# Nanobody mutations against a YdhG-like protein

The target is a YdhG-like domain-containing protein from Bacteroidota.

Target sequence: MNNQVTEYIENAPIEQKEMMKIIRELIHQNVPNLIEEFKWNRPVFKTTKDFAYFQVNKNYLTLGFSMDIDKIIDPKNKLEGTGKTMRHIKLKHTTEIDRTELKTWFLAITNN

Starting nanobody, numbered sequentially along the chain: QVQLVETGGGLVQPGGSLRLSCAASGFTFILYIMGWARQVPGKGLEWVSYINGDGEARYQDSVKGRFTISRDNAKSTVYLQMNSLKPEDTAVYYCATFDVDLDGEAEIDSWGQGTQVTVSS

This is the structural model for those sequences.
């Protein structure tokens, strides 16, 4: 657990703090050899390269995906972004977190 | 409630300088990527510069070397020093918060009412 990541999460607004705690735990449970980094003043999650990040915004949390995003199966079209290498979702409330879906996405993009 | 209030705009001759200030309130300032966007007449809104809570900054190519962004976290204030101004810099300048991906591509999250900068001989 990276202390800068913990501090970022603990200083966030309550709904975003709770969402980041849930997703951080989900990543640790499902991604072996995970490294937490703090890049550009926000949390980044890495294996062979950076695969996910958090960004606190006014009324939502951005969860970004930055590795092998073509492996994500997204039938509900939740992913936003138009580049080749990155996608993201915007989460306003903890009830929007689909743990099974995110587990599947994290496994896919980290080759597990 | 997020509030961003810009000051410091005005009319200036080419080659001149202006310093924009933005007072921010309603959020934990240091967590947010702050910066400036501008709307050039007849064009869409474009980001100009942004700066993270640690003071690391990025600039659009067209302003590199002429503009300097800074922030004072104790005062919840962000600044844009604009030097060597050109007629092409004429725009409404907005203080903003930014959602930035790992490649540095930025979306504007929240913005103020803007301040007019006019560069004219």
């Amino acid at each position: 657990m990276n202390n800068q990541v913990t501090e970022y999460i603990e200083n966030a607004p309550i709904e975003q703090k709770e969402m980041m705690k849930i997703i951080r735990e989900l990543i640790h449970q499902n991604v072996p050899n995970l490294i937490e980094e703090f890049k550009w003043n926000r949390p980044v999650f890495k294996t062979t390269k950076d695969f996910a990040y958090f960004q606190v915004n006014k009324n939502y949390l951005t969860l970004g995906f930055s590795m092998d995003i073509d492996k994500i199966i997204d039938p509900k079209n939740k992913l936003e972004g138009t580049g080749k290498t990155m996608r993201h979702i915007k989460l306003k409330h903890t009830t929007e977190i689909d743990r099974t879906e995110l587990k599947t996405w994290f496994l896919a993009i980290t080759n597990n | 409630q997020v509030q961003l209030v810009e000051t410091g705009g005005g009319l200036v001759q080419p080659g001149g300088s202006l310093r924009l200030s933005c007072a921010a309130s309603g959020f934990t300032f240091i967590l947010y990527i702050m910066g400036w966007a501008r709307q050039v007449p007849g064009k869409g809104l474009e980001w100009v510069s942004y700066i993270n809570g640690d003071g690391e900054a990025r600039y659009q190519d067209s302003v590199k070397g002429r503009f300097t962004i800074s922030r004072d976290n104790a005062k919840s204030t962000v600044y844009l020093q604009m030097n060597s101004l050109k007629p092409e810099d004429t725009a409404v300048y907005y203080c903003a918060t930014f959602d930035v991906d790992l490649d540095g591509e930025a979306e504007i999250d929240s913005w103020g009412q803007g301040t007019q900068v006019t560069v004219s001989s």

All structures and binding changes here are computed predictions, not laboratory measurements.

## Mutant 1

Q: The starting nanobody is the baseline, the design that each mutant is made from and compared with until a better one replaces it. What does leucine in place of Ile33, in CDR1, do?

A: The modelled interaction gets much weaker. Ile33 rests against target Trp40 and Gln55, whereas the mutant has no reliable bound pose. The two side chains are isomers, so the spot may depend on isoleucine's branch close to the backbone.

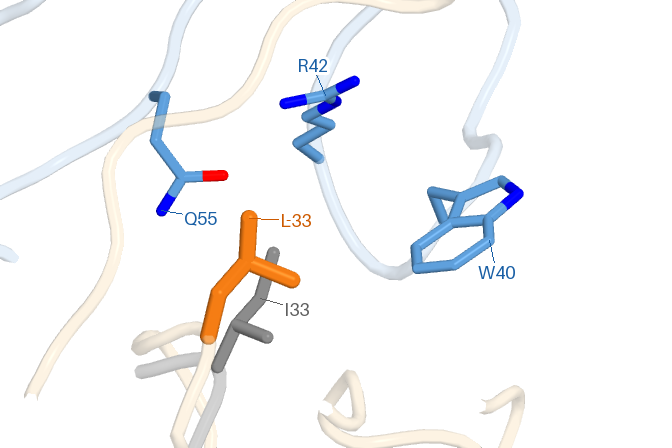
Leucine in place of Ile33 near target Trp40, Arg42 and Gln55, with the old side chain gray, the new one orange and target residues blue. Throughout, dashed lines are the polar contacts of just the one model drawn; the discussion ignores those that don't recur across predictions.

## Mutant 2

Q: What follows from lysine in place of Arg58 in CDR2, with isoleucine in place of Val100 in CDR3?

A: A large predicted loss. In the baseline, Arg58 lies against target Trp40, and the backbone of Val100 hydrogen-bonds to target Arg42. Both substitutions are conservative, yet the mutant cannot be placed with confidence, and their effects cannot be separated here.

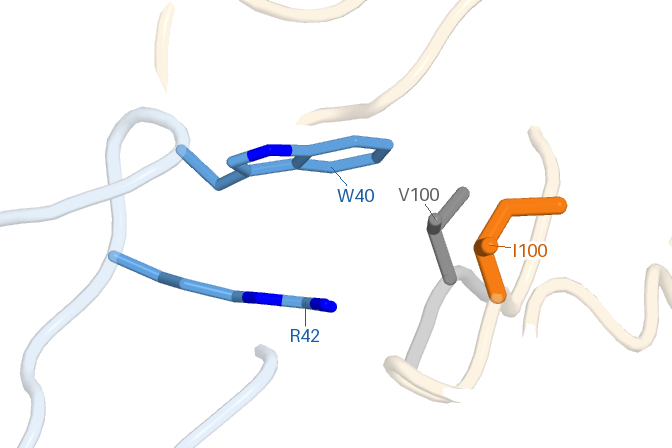
Isoleucine in place of Val100, near target Trp40 and Arg42.

## Mutant 3

Q: How does the nanobody fare with phenylalanine in place of Arg58 and glutamine in place of Asp109, in CDR3?

A: It is predicted to bind far worse. Asp109 touches target Asn57 and hydrogen-bonds to the backbone of target Lys58. The mutations remove a charge there and another beside target Trp40, but with no dependable pose, the cause stays open.

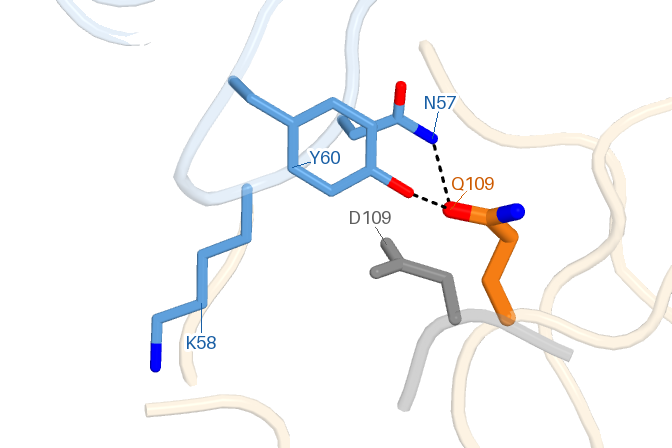
Glutamine in place of Asp109, near target Asn57, Lys58 and Tyr60.

## Mutant 4

Q: What about glutamate in place of Asp54 in CDR2, plus asparagine in place of Asp103 in CDR3?

A: Computed binding goes down. Asp54 sits against target Asn41, while the longer glutamate only grazes that residue and target Phe38. Asn103 keeps the aspartate's hydrogen bond to target Thr85 and its contact with Met86. The visible change is at 54, though the lost charge at 103 could also matter.

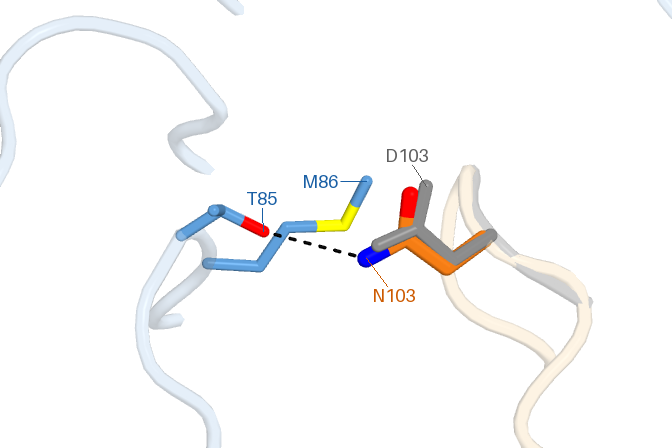
Asparagine in place of Asp103, near target Thr85 and Met86.

## Mutant 5

Q: What is the effect of isoleucine in place of Tyr32 in CDR1, together with serine in place of Asp109?

A: The modelled interaction gets stronger, and this mutant becomes the baseline. Ile32 still meets target Val56 and Asn57 but lacks tyrosine's hydrogen bond to the Asn57 backbone. Ser109 exchanges the aspartate's contacts for a hydrogen bond to target Tyr60.

Elsewhere, binder Leu31 gains contact with target Val56 and a backbone hydrogen bond to target Gln55, and binder Asn52 bonds to the target's Trp40 backbone. Hydrogen bonds from binder Ile30 to target Asn41 and binder Asp99 to target Asn57 disappear. The smaller side chains may let the loops settle differently, but neither mutation can be credited alone.

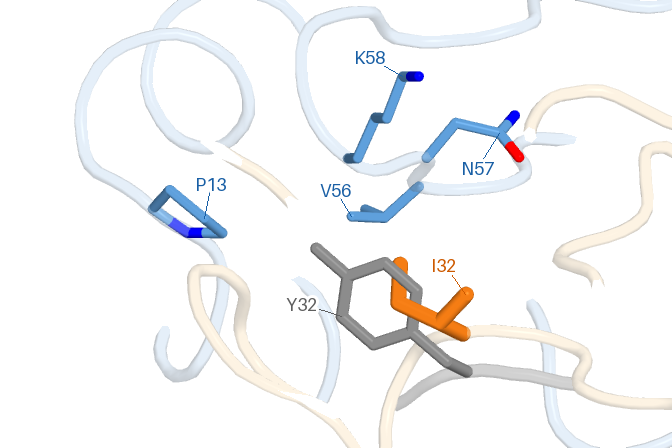
Isoleucine in place of Tyr32, near target Pro13, Val56, Asn57 and Lys58.

## Mutant 6

Q: What does lysine in place of Arg58 do by itself?

A: Computed binding holds about steady, and the baseline stays. Arg58 now only brushes target Trp40, and lysine finds no lasting partner, so there seems to be little to lose.

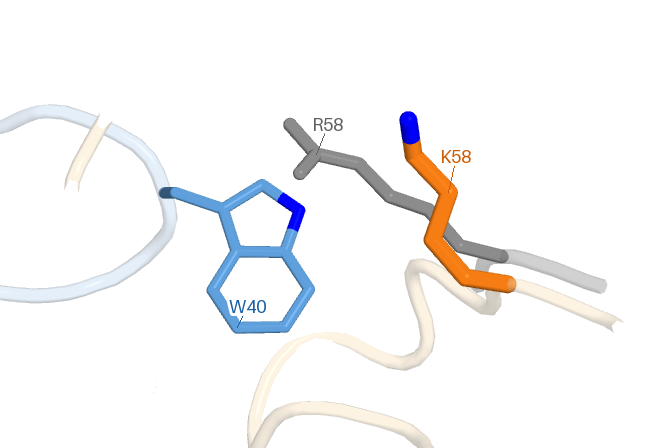
Lysine in place of Arg58, near target Trp40.

## Mutant 7

Q: What comes of tyrosine in place of Leu31 in CDR1 and phenylalanine in place of Leu102 in CDR3?

A: Computed binding drops sharply. Tyr31 retains leucine's contact with target Tyr8 and its backbone bond to Gln55, but loses target Ala12 and Val56. Phe102 keeps target Met86 while leaving Tyr53 for Trp40 and Arg42.

Binder Asp101 trades its backbone bond to target Arg42 for hydrogen bonds to target Tyr53 and His88, and binder Ile30 regains its bond to target Asn41. The ring at 102 may displace CDR3, although either mutation could be responsible.

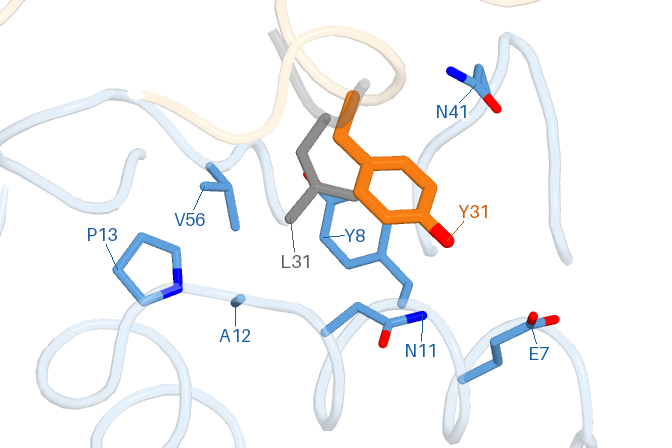
Tyrosine in place of Leu31, with target residues including Tyr8, Asn11, Ala12 and Val56.

## Mutant 8

Q: How does serine in place of Asp54 change things?

A: It brings a predicted gain and becomes the baseline. Serine touches target Asn41 just as aspartate does, and binder Asp99 gains packing against target Tyr60. A small neutral side chain may be easier to bury here than a carboxylate with no charged partner.

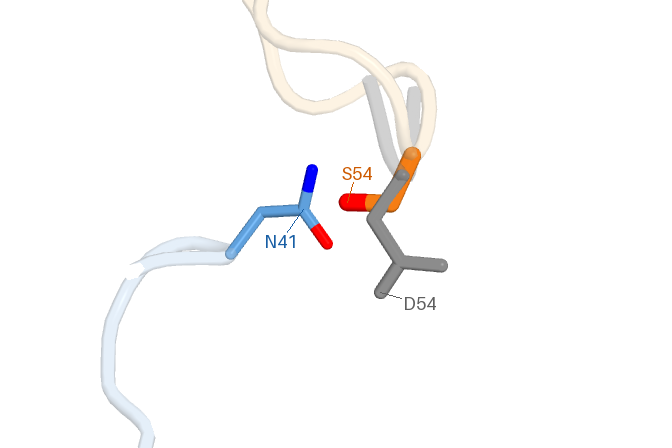
Serine in place of Asp54, near target Asn41.

## Mutant 9

Q: What happens with isoleucine in place of Val100 alone?

A: The nanobody is predicted to bind much worse. The residue's backbone hydrogen bond to target Arg42 survives, so the contacts do not explain the loss.

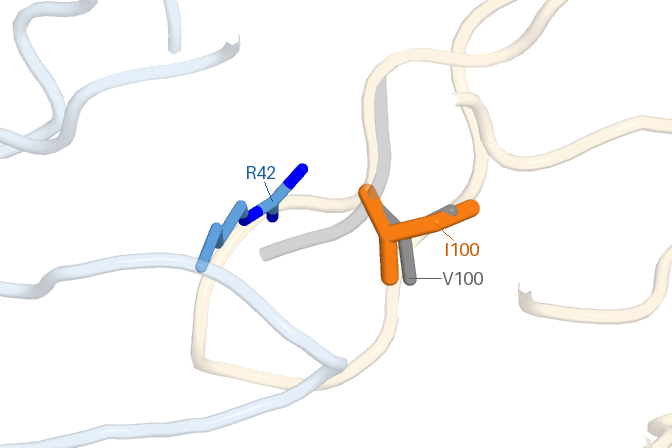
Isoleucine in place of Val100 near target Arg42, with the old binder laid onto the new pose.

## Mutant 10

Q: What does tryptophan in place of Asp99, in CDR3, do?

A: The modelled interaction gets far weaker. Asp99 hydrogen-bonds to target Tyr60 and Thr62, and without it no convincing complex forms. A bulky indole cannot accept hydrogen bonds as a carboxylate does, and it probably crowds this polar site.

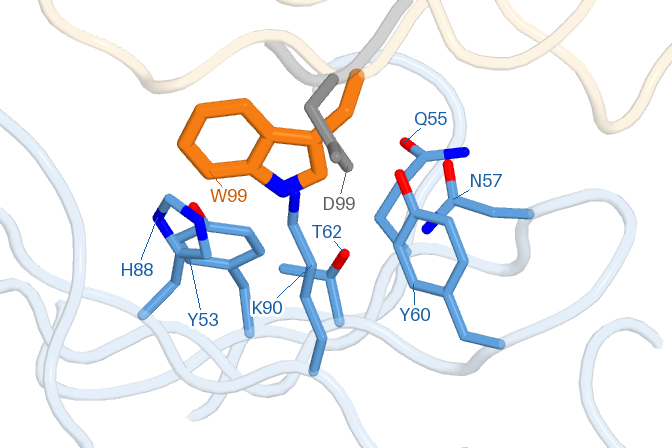
Tryptophan in place of Asp99, with target residues including Asn57, Tyr60, Thr62 and Lys90.

## Mutant 11

Q: And tyrosine in place of Phe27, in CDR1?

A: There is essentially no predicted change, so the baseline stands. Phe27 has no persistent partner, whereas tyrosine reaches target Pro13, and binder Arg58 settles against target Trp40. These added contacts apparently contribute little.

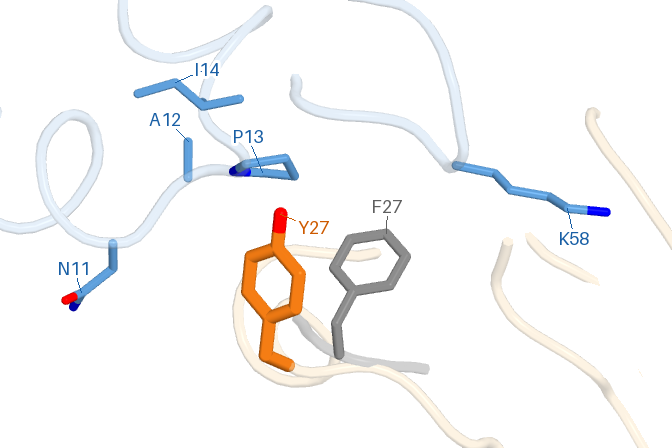
Tyrosine in place of Phe27, with target residues including Pro13 and Lys58.

## Mutant 12

Q: What results from tyrosine in place of Ile30 and tyrosine in place of Leu31, both in CDR1?

A: Computed binding goes up, and the pair is carried forward. Ile30 scarcely reaches target Asn41, but Tyr30 hydrogen-bonds to it. Tyr31 preserves leucine's contacts with target Tyr8, Ala12, Val56 and Gln55. It also packs against target Asn11 and hydrogen-bonds to the backbone of Tyr8, Asn11 and Ala12, where a helix gives way to a loop. Binder Phe27 picks up target Lys58, while binder Ile32 lets go of target Val56.

Tyrosine seems suited to this spot because it offers a ring for packing and a hydroxyl for exposed backbone groups. Mutant 7 has Tyr31 without these bonds, so the surrounding residues probably matter.

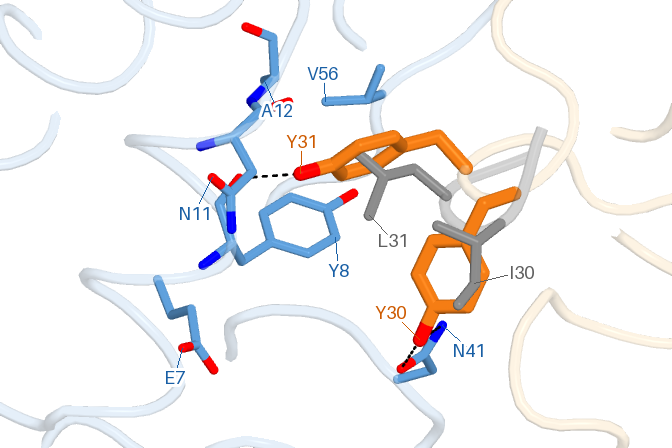
Tyrosines in place of Ile30 and Leu31, with target residues including Tyr8, Asn11, Ala12 and Asn41.

## Mutant 13

Q: What is the result of valine in place of Tyr31?

A: A large predicted loss. Of tyrosine's partners, valine keeps only target Val56, and binder Tyr30 loses its hydrogen bond to target Asn41. New packing of binder Thr28, Tyr30 and Ile32 against target Pro13, Asn11 and Val56, respectively, does not compensate. Valine is probably too short, and it has no hydroxyl for the end of the helix.

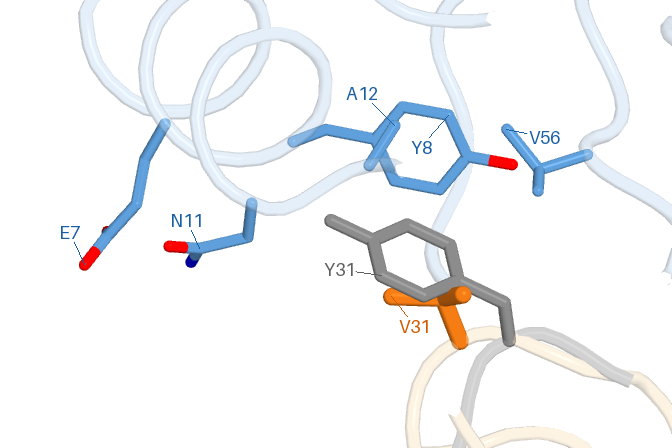
Valine in place of Tyr31, with target residues including Tyr8, Asn11, Ala12 and Val56.

## Mutant 14

Q: What if valine in place of Tyr31 comes with tyrosine in place of Phe27?

A: The mutant is predicted to bind worse than the baseline. Residue 27 moves from target Lys58 to Pro13. Val31 holds target Tyr8 and Val56 and the backbone bond to Gln55, and binder Tyr30 now bonds to target Asn41 through its backbone instead. These retained contacts may explain why the loss is milder than in mutant 13, but tyrosine's bonds to the helix end are still missing.

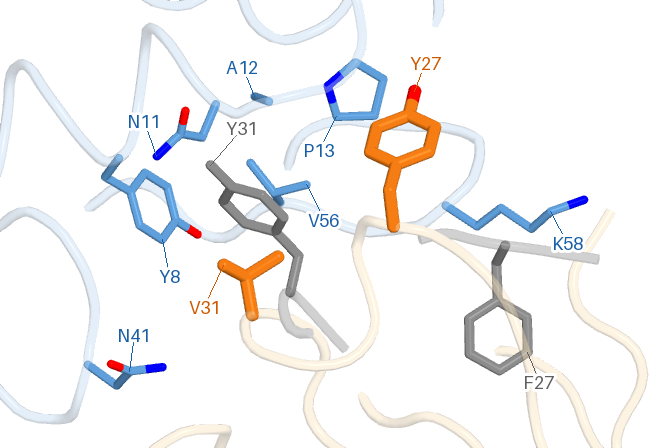
Valine in place of Tyr31 and tyrosine in place of Phe27, with target residues including Tyr8, Pro13, Val56 and Lys58.

## Mutant 15

Q: What do asparagine in place of Glu56 in CDR2 and aspartate in place of Ser110 in CDR3 do together?

A: The modelled interaction gets weaker. Asn56 lies against target Trp40, as glutamate does. Asp110 packs against target Lys58 and forms a salt bridge with it, where serine hardly makes contact. The contacts do not account for the loss, and a new salt bridge is no guarantee of a predicted gain.

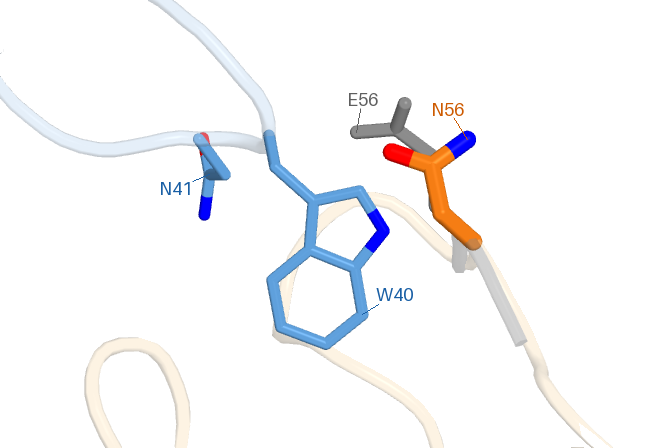
Asparagine in place of Glu56, near target Trp40 and Asn41.

## Mutant 16

Q: How does methionine in place of Ile33 fare?

A: Computed binding goes down. Methionine keeps target Trp40 but loses Gln55. Together with the leucine result, this suggests that the site needs isoleucine's compact shape as well as its hydrophobicity.

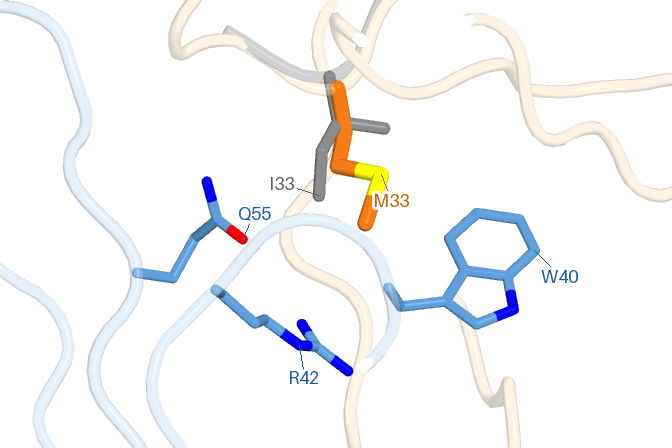
Methionine in place of Ile33, near target Trp40, Arg42 and Gln55.

## Mutant 17

Q: What follows from leucine in place of Asn52, in CDR2?

A: The nanobody is predicted to bind far worse. Leucine touches target Trp40 and Asn41 but cannot make asparagine's hydrogen bond to the Trp40 backbone. Binder Ile33 and Tyr50 also lose Trp40, and the backbone bond to target Gln55 passes from binder Tyr31 to Phe98. The amide of Asn52 may hold this target loop in position for its neighbours.

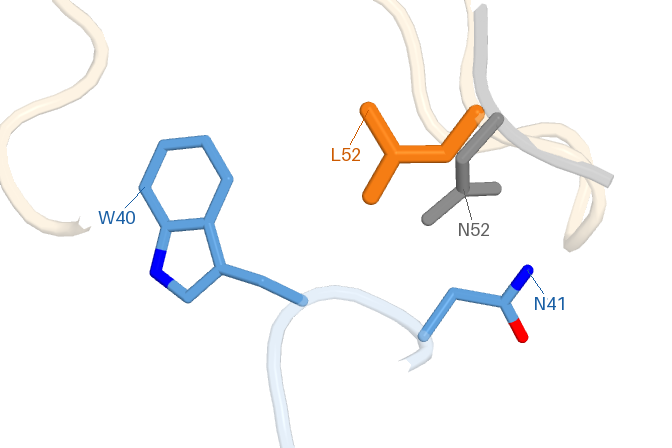
Leucine in place of Asn52, near target Trp40 and Asn41.

## Mutant 18

Q: What does isoleucine in place of Val100 do in the current baseline?

A: Computed binding is about the same, and valine stays. Either residue packs against target Trp40 and bonds through its backbone to target Arg42. The same mutation gives a large predicted loss in mutant 9, before the tyrosines at 30 and 31 arrive, so tolerance here seems to depend on the rest of the interface.

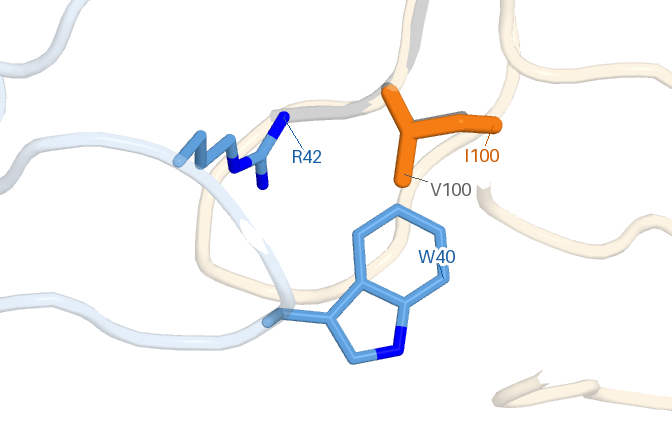
Isoleucine in place of Val100, beside target Trp40 and Arg42.

## Mutant 19

Q: What about glutamate in place of Tyr50 and aspartate in place of Asn52, both in CDR2?

A: The modelled interaction gets much weaker, with no trustworthy pose. Both original residues lie against target Trp40, and Asn52 bonds to its backbone. Neighbouring negative charges probably suit the indole poorly, and the pair also removes an aromatic ring and a hydrogen-bond donor. The two effects cannot be separated.

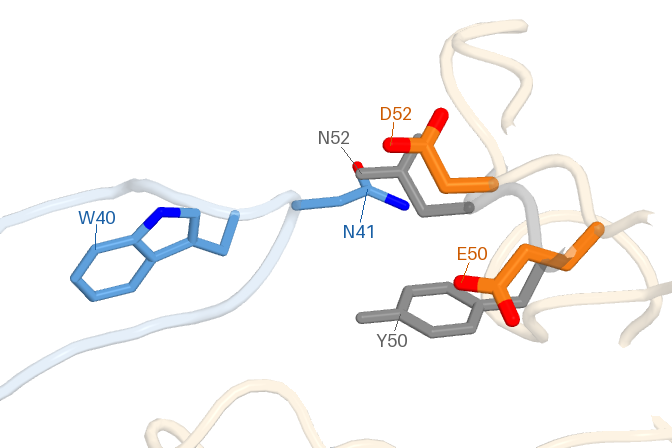
Glutamate in place of Tyr50 and aspartate in place of Asn52, near target Trp40 and Asn41.

## What this target wants from a binder

The best design is mutant 12, which carries Tyr30, Tyr31, Ile32, Ser54 and Ser109. It is predicted to bind far better than the starting nanobody, with a confidently modelled interface.

Final sequence: QVQLVETGGGLVQPGGSLRLSCAASGFTFYYIIMGWARQVPGKGLEWVSYINGSGEARYQDSVKGRFTISRDNAKSTVYLQMNSLKPEDTAVYYCATFDVDLDGEAEISSWGQGTQVTVSS

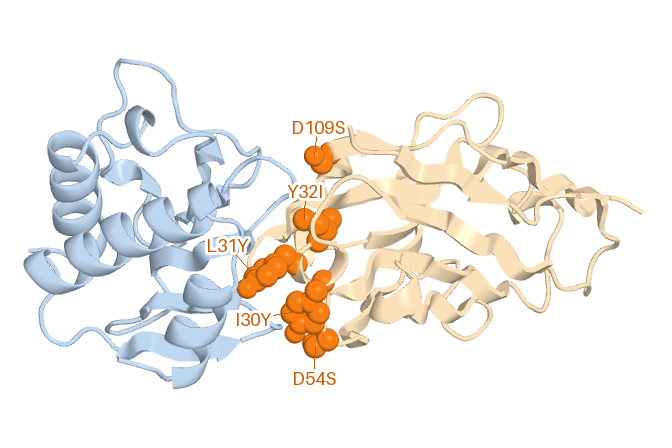
The final complex, with the target pale blue, the binder pale orange and side chains that differ from the start as orange spheres.

The predictions favor surrounding target Trp40 with an isoleucine at binder position 33 and an amide at 52 that bonds to the target backbone. Binder Tyr50, Glu56 and Val100 complete that patch, and a small neutral residue at 54 suits target Asn41.

In CDR1 they favor tyrosine at 31, spanning target Val56 and the helix end at Tyr8, Asn11 and Ala12. Binder Tyr30 and Ile32 accompany it, though each is introduced only as part of a pair, as is Ser109 beside target Tyr60.

In CDR3 they favor keeping Asp99, whose carboxylate hydrogen-bonds to target Asn57, Tyr60 and Thr62 and pairs with Lys90 in the final model. The best design also retains backbone bonds from binder residues 100 and 101 to target Arg42, and binder Leu102 against target Val44, Tyr53 and Met86.

The predictions argue against valine at 31, leucine or methionine at 33, leucine at 52, a bulky ring at 99 and paired acids at 50 and 52. Isoleucine at 100 is neutral at best, and extra contacts from 27 or 110 bring no predicted gain in the mutants tried.